Side-chain swaps in a minibinder against a MobA-like protein

The target was a MobA-like NTP transferase domain-containing protein from an unclassified Acidimicrobium, possibly a single domain of it: MANPNNLAKSHVAAFVFTGGSSSRFGSNKALFEIDGMPMIEWVAVHIGAAADCDPIFVGARDNAKFSHSGVLIGKREGSGPLGALCDALDSVTAEFVLVAPCDTPYFSAESFARLLAQMDQFAAVVAVDSKKQENAHWLLSCWNADACRRHLCDLFDTGERAIHRAVAGLDVHFEPFDERELRNINSPNDLA

The starting design was a 63-residue minibinder: MREILERIIEELREIYNEALEEYRKARKEGDEEGAKFLKDILYFIARQMARLYRKLRRLEEEE

Here is the predicted structure of the unmutated complex.
Amino acid sequence: MANPNNLAKSHVAAFVFTGGSSSRFGSNKALFEIDGMPMIEWVAVHIGAAADCDPIFVGARDNAKFSHSGVLIGKREGSGPLGALCDALDSVTAEFVLVAPCDTPYFSAESFARLLAQMDQFAAVVAVDSKKQENAHWLLSCWNADACRRHLCDLFDTGERAIHRAVAGLDVHFEPFDERELRNINSPNDLA
Amino acid sequence: MREILERIIEELREIYNEALEEYRKARKEGDEEGAKFLKDILYFIARQMARLYRKLRRLEEEE
């Protein structure tokens, strides 16, 4: 019985975006506990399982104690989510970059795996609400590093800050998920 | 082939969720050695699910 040589396997890096100059990534809510674990740890376990490696926390100076993987403070710190994505892309040699915000604890490892499964066809795969597909969840996504790094980083360098505009010209696939998986948790009332 | 792969994914999802609950309990109880072991198990199961999803997608391409 011959097995294919798996030495040419894909490599995935995982990042959790925890904050910046924008209030969008609020650091205090990341420590909110769900069933006895901080919310950011639920996200880290799910994305890390799918990536088969512990995630790196972007902009998480206060949250470093919740991860053994480390923290990325990149040169675009404080410049919003496109800057954080560019910093993640610049920091790795991995083929694929899997990202999540710190406030989506219900997006499962299986859901991240579904994003990854599409990556041999597309430059990026982005989660979208199955019932509101015009609303893409740009921070629940996977990016082909070779296809996206120079494109996104060059646009950032010219002043672009919105991911939805920066992807123009890239082959992006939108993968549908149930709204409950995509839910951002901002208070106890958001809990399923 | 599609049907069996989907069935296997369903079974792996259930096993994953059971292991995840055990991981949560180990973390709550301060059992760091148990939590580390269970995290390795979670990573293994998720790796298998990812492989199966990649196969399902390639079968869809062939249709």

The site was largely helical. The binder's first helix lay across target Met37, Trp42, Val45 and His46, while its second ran past target Gly48 and Ala49 toward Ala117 and Gln121. Acidic target residues dotted the area, including Glu41, Asp52, Asp54, Glu110 and Asp120. All structures and binding outcomes here were computed, and nothing was measured. Each variant was compared with the baseline, meaning the best design up to that point.

Variant 1. Y23K+R24A changed neighbors on the first helix. Tyr23 had touched target Met37 and Val45 and hydrogen-bonded to Glu41, while Arg24 had met target Met37 and Trp42 and bonded to the backbone of Asp35. The pair was predicted to diminish binding greatly and was dropped. The binder could no longer be placed reliably, perhaps because too much cover over this nonpolar patch was gone.

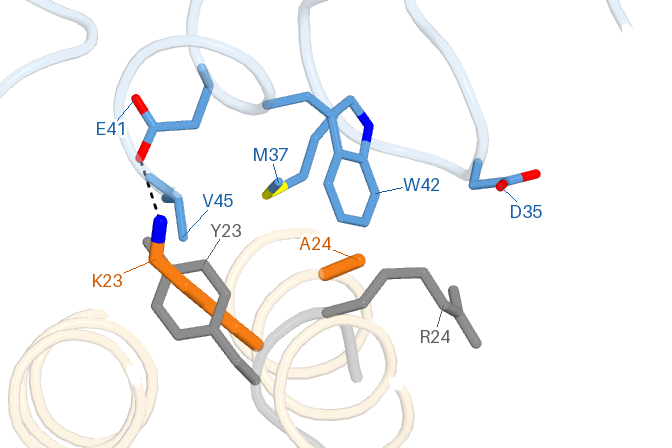
Y23K+R24A beside target Asp35, Met37, Glu41, Trp42 and Val45, with old side chains gray, new ones orange and target residues blue. Each close-up shows one of several predicted models, with close polar atoms joined by dashes; the text goes by what most predictions agree on, which may be fewer bonds.

Variant 2. E18R reversed the charge of a first-helix residue that had no lasting contact with the target. It was predicted to be neutral, so the baseline stood. The arginine found no partner either, which probably explained the indifference.

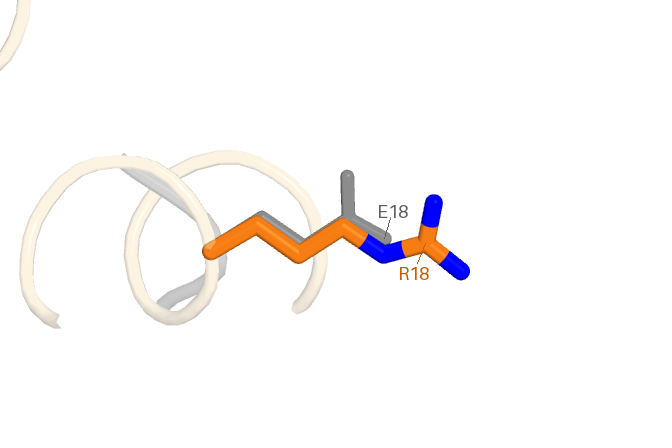
E18R, with no target residue near enough to draw.

Variant 3. A46N+E61N altered the second helix, where Ala46 had rested against target Ala49 and Glu61 had hydrogen-bonded to target Gln121. By the model, this variant was far less likely to bind, and it was set aside. No dependable binding arrangement emerged. Asparagine may have been too large or polar for position 46, although the other swap could also have contributed.

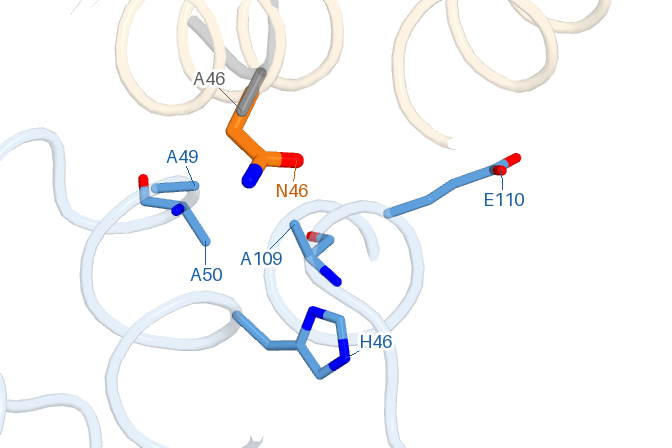
A46N laid onto the earlier design's pose, near target His46, Ala49, Ala50, Ala109 and Glu110.

Variant 4. K39R replaced a second-helix lysine that had formed a salt bridge, a close pairing of opposite charges, with target Asp54. The modelled interface deteriorated sharply, and lysine stayed. Arg39 lay against target His68 instead of bridging to Asp54. Positive charge alone was apparently insufficient, since arginine's longer reach and broader tip may not have suited the spacing.

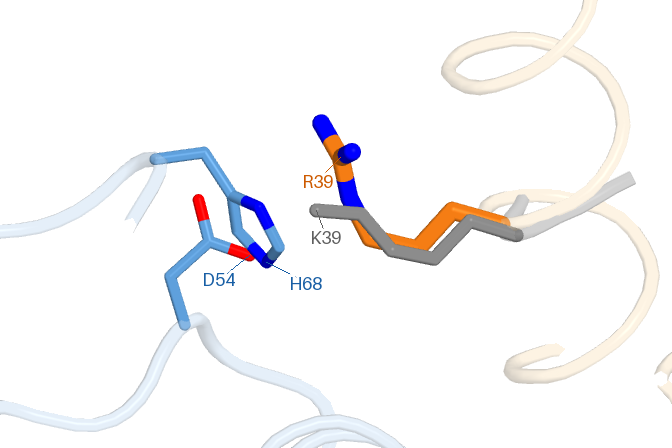
K39R with target Asp54 and His68.

Variant 5. R24V+Y43F involved both helices. Arg24 had contacted target Asp35, Met37 and Trp42, while Tyr43 had covered target Gly48, Ala49, Asp52 and Cys53 and hydrogen-bonded to Asp54. The combination was predicted to boost binding and became the baseline. Val24 still touched target Met37 and Trp42, and Phe43 kept the ring's contacts without the hydrogen bond. Binder Lys28 also reached target Gly36, while binder Arg27 left target Met37. Polar groups must shed water to bind, so the lost hydrogen bonds may have been worth little, but neither swap could be credited separately.

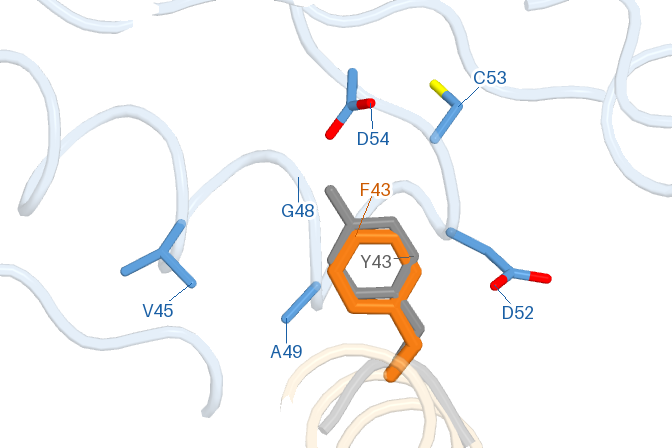
Y43F among target Val45, Gly48, Ala49, Asp52, Cys53 and Asp54.

Variant 6. I9M+F43I exchanged first-helix Ile9, which only grazed target Glu110, and the ring spanning target Gly48, Ala49, Asp52 and Cys53. This was expected to hurt badly and was not kept. Met9 remained marginal, and Ile43 reached only target Ala49 and Asp52. Despite some new contacts elsewhere, binder Tyr53 lost target Glu110 and binder Glu61 lost its bond to target Gln121. A branched side chain probably covered this surface less well than a flat ring.

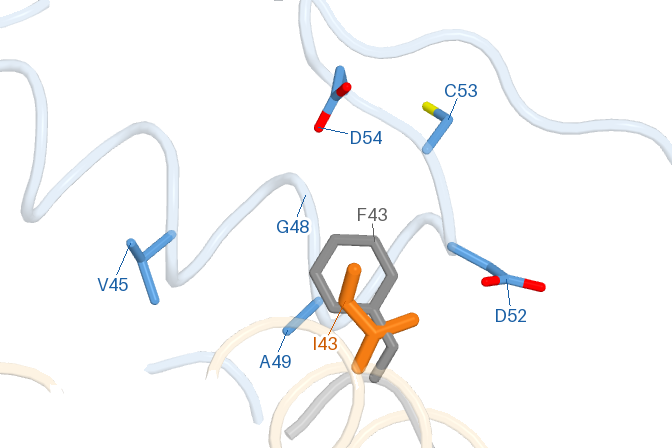
F43I with target Val45, Gly48, Ala49, Asp52, Cys53 and Asp54.

Variant 7. R13A+Q48K replaced first-helix Arg13, salt-bridged to target Glu110, and second-helix Gln48, which had no consistent partner. The pair was predicted to be deleterious, leaving the baseline unchanged. Ala13 scarcely reached target Glu110, and Lys48 stayed out of contact, making the missing salt bridge the likelier cause.

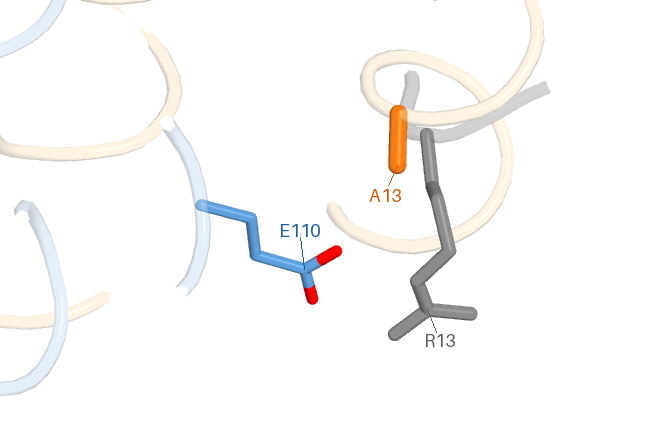
R13A beside target Glu110.

Variant 8. L20I+Y53A changed first-helix Leu20, which leaned on target Trp42, and second-helix Tyr53, which hydrogen-bonded to target Glu110 and lay against Arg114. Predicted binding fell steeply, and both swaps were discarded. The model found no trustworthy placement for the binder. Removing the large ring or adding a branch near the backbone at position 20 could each have spoiled the fit.

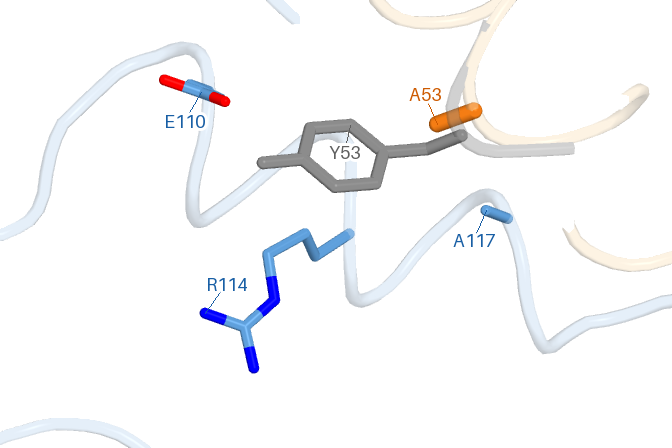
Y53A with target Glu110, Arg114 and Ala117.

Variant 9. E18R+E61R turned two glutamates into arginines. Glu18 had no regular target contact, whereas Glu61 had hydrogen-bonded to target Gln121. The modelled interface improved, and both swaps were carried forward. Arg61 still touched target Gln121 and took over the salt bridge to Asp120 from binder Arg57, which now paired with target Glu175, though near the like charge of target Arg114. Since E18R alone had been neutral earlier, the gain probably came from placing a positive residue 61 near acidic target groups.

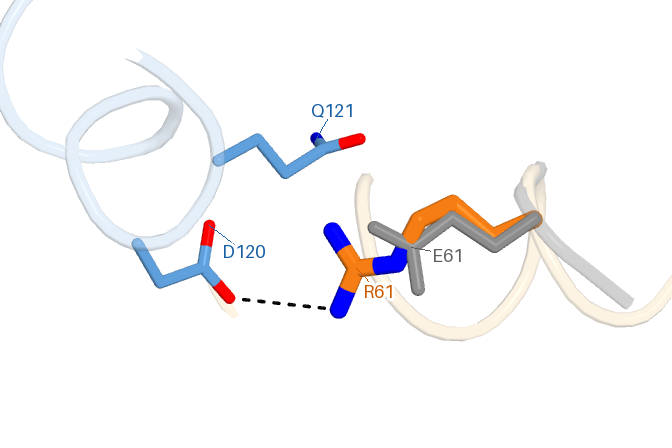
E61R beside target Asp120 and Gln121.

Variant 10. L20H put histidine in place of the leucine touching target Trp42. The swap was predicted to be strongly deleterious and was rejected. His20 contacted both target Trp42 and His46, so lost contact was not the explanation. Partly burying a polar ring without a good hydrogen-bond partner may have been costly.

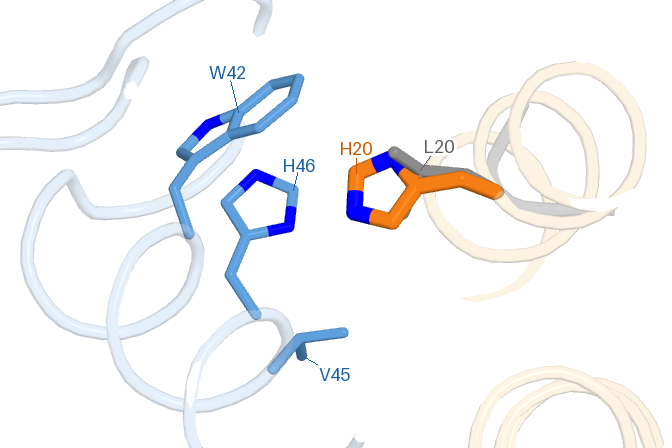
L20H near target Trp42, Val45 and His46.

Variant 11. R27L+R61A replaced arginines at opposite ends of the interface, salt-bridged to target Glu41 and Asp120 respectively. The model rated this variant less likely to bind, so both arginines remained. Leu27 merely brushed target Met37, and Ala61 had no lasting contact. The charge pairs seemed useful, although their separate shares were unknown.

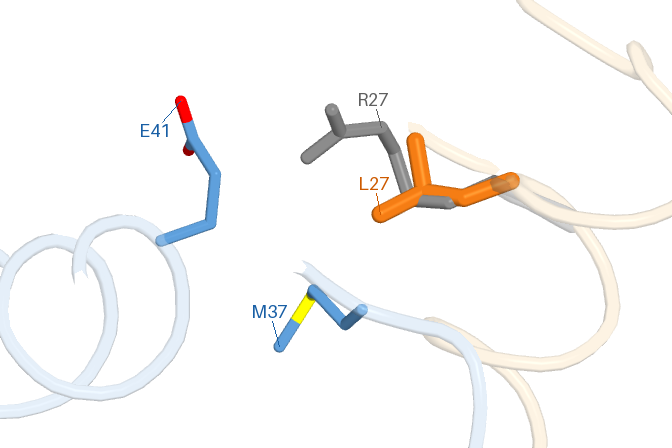
R27L with target Met37 and Glu41.

Variant 12. K28F+A46L introduced bulky nonpolar groups where Lys28 had touched target Gly36 and Ala46 had faced target Ala49. Together they were expected to hurt severely, and neither was retained. The binder's position became uncertain. As with asparagine, crowding at position 46 was plausible, but an effect of Phe28 could not be excluded.

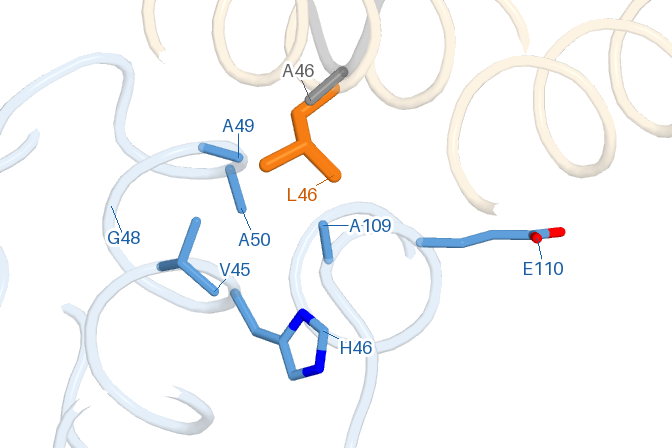
A46L laid onto the earlier design's pose, among target residues including Ala49, Ala50, Ala109 and Glu110.

Variant 13. V24R+R57Q restored the original residue where Val24 met target Met37 and Trp42, and replaced Arg57, which touched target Ala117 and Gln118 and bridged to Glu175. The modelled interface deteriorated markedly, and the baseline held. Arg24 regained its bond to the backbone of target Asp35 but missed Met37, and binder Lys28 lost target Gly36. Gln57 retained only target Gln118. The recovered hydrogen bond, even with new contacts to target Glu41, apparently could not offset these losses.

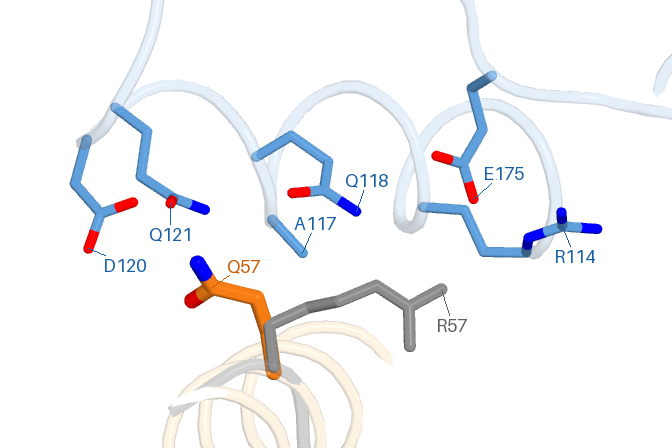
R57Q with target Arg114, Ala117, Gln118, Asp120, Gln121 and Glu175.

Variant 14. Y23F removed the hydroxyl from a ring that, in this baseline, contacted target Met37 and Val45. Predicted binding was essentially unchanged, and tyrosine was kept. Phe23 held on to target Val45 but not Met37, and the hydroxyl seemed dispensable in this setting.

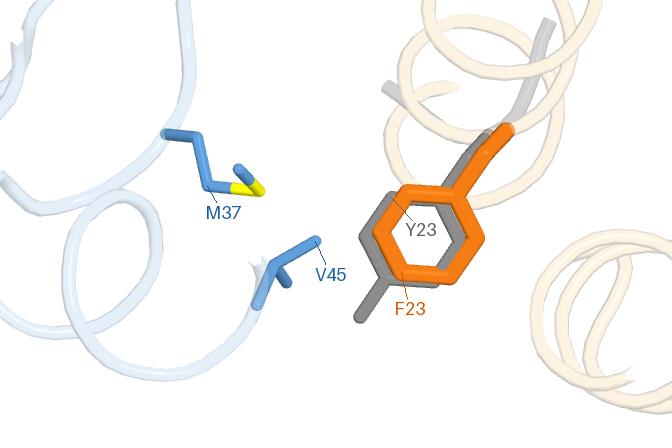
Y23F beside target Met37 and Val45.

Variant 15. L20F placed an aromatic ring where leucine had met target Trp42. It was predicted to be beneficial and joined the baseline. Phe20 spread across target Trp42, Val45 and His46. Binder Tyr16 traded target Ala49 for a hydrogen bond to target His46, and binder Tyr23 again bonded to target Glu41. Given the histidine result, this spot appeared to reward a ring only if it was nonpolar.

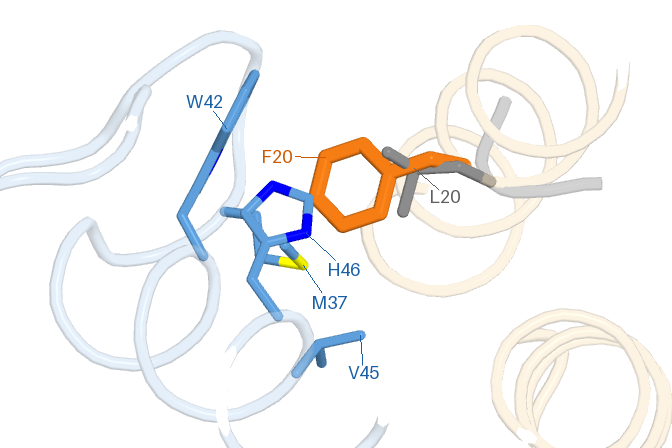
L20F among target Met37, Trp42, Val45 and His46.

Variant 16. A46W+Y53Q changed the alanine facing target Ala49 and the tyrosine contacting target Glu110 and Arg114. The pair was predicted to diminish binding substantially and was left out. Trp46 touched target Ala49, Ala50, Ala109 and Glu110, but Gln53 had no stable partner, and binder Tyr16 lost target His46. Tryptophan may have wedged the surfaces out of register, or losing the tyrosine may have outweighed the added contacts.

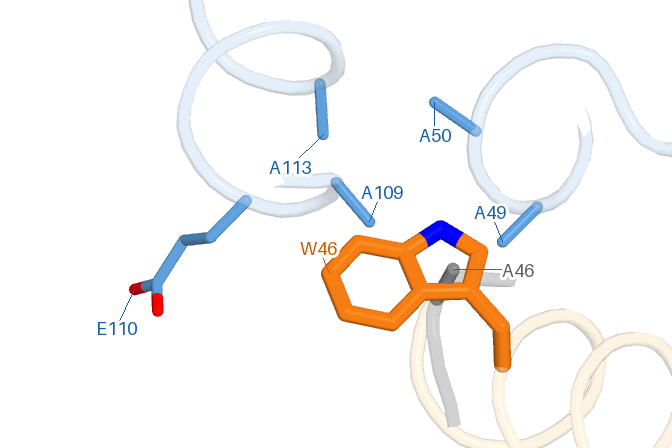
A46W with target Ala49, Ala50, Ala109, Glu110 and Ala113.

The best design was variant 15, carrying E18R+L20F+R24V+Y43F+E61R. Its interface was confidently predicted, and by the model it was far more likely to bind than the start. Its sequence was: MREILERIIEELREIYNRAFEEYVKARKEGDEEGAKFLKDILFFIARQMARLYRKLRRLEREE

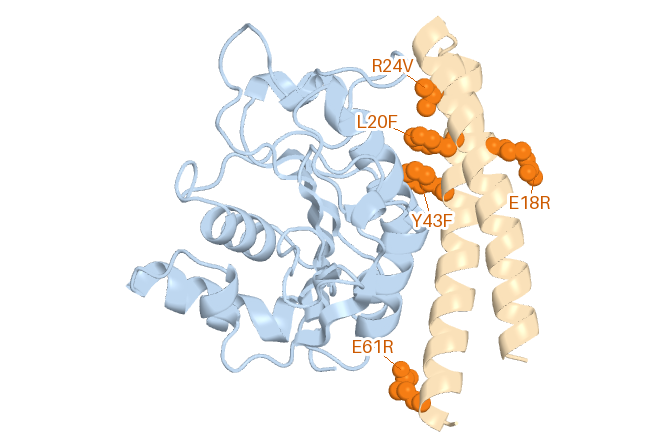
The final complex, with the target pale blue, the binder pale orange and side chains that differ from the start as orange spheres.

Overall, the predictions favored a nonpolar center: binder Phe20 over target Trp42, Val45 and His46, a compact Val24 beside target Met37, and a flat Phe43 across target Gly48 and Ala49. Either tyrosine or phenylalanine served at binder position 23. They also favored keeping the small Ala46 opposite target Ala49 and Tyr53 against target Glu110, although positions 24, 43, 46 and 53 were only ever changed alongside another residue.

Around that center, the preferred designs matched positive binder residues to acidic target ones: Arg13 to Glu110, Arg27 to Glu41, Lys39 to Asp54, the untested Arg47 to Asp52, Arg57 to Glu175 and Arg61 to Asp120. The predictions argued most directly against histidine at binder position 20 and arginine at 39. On the evidence of paired swaps, they also disfavored enlarging residue 46, removing the interface's aromatic rings and giving up its salt bridges.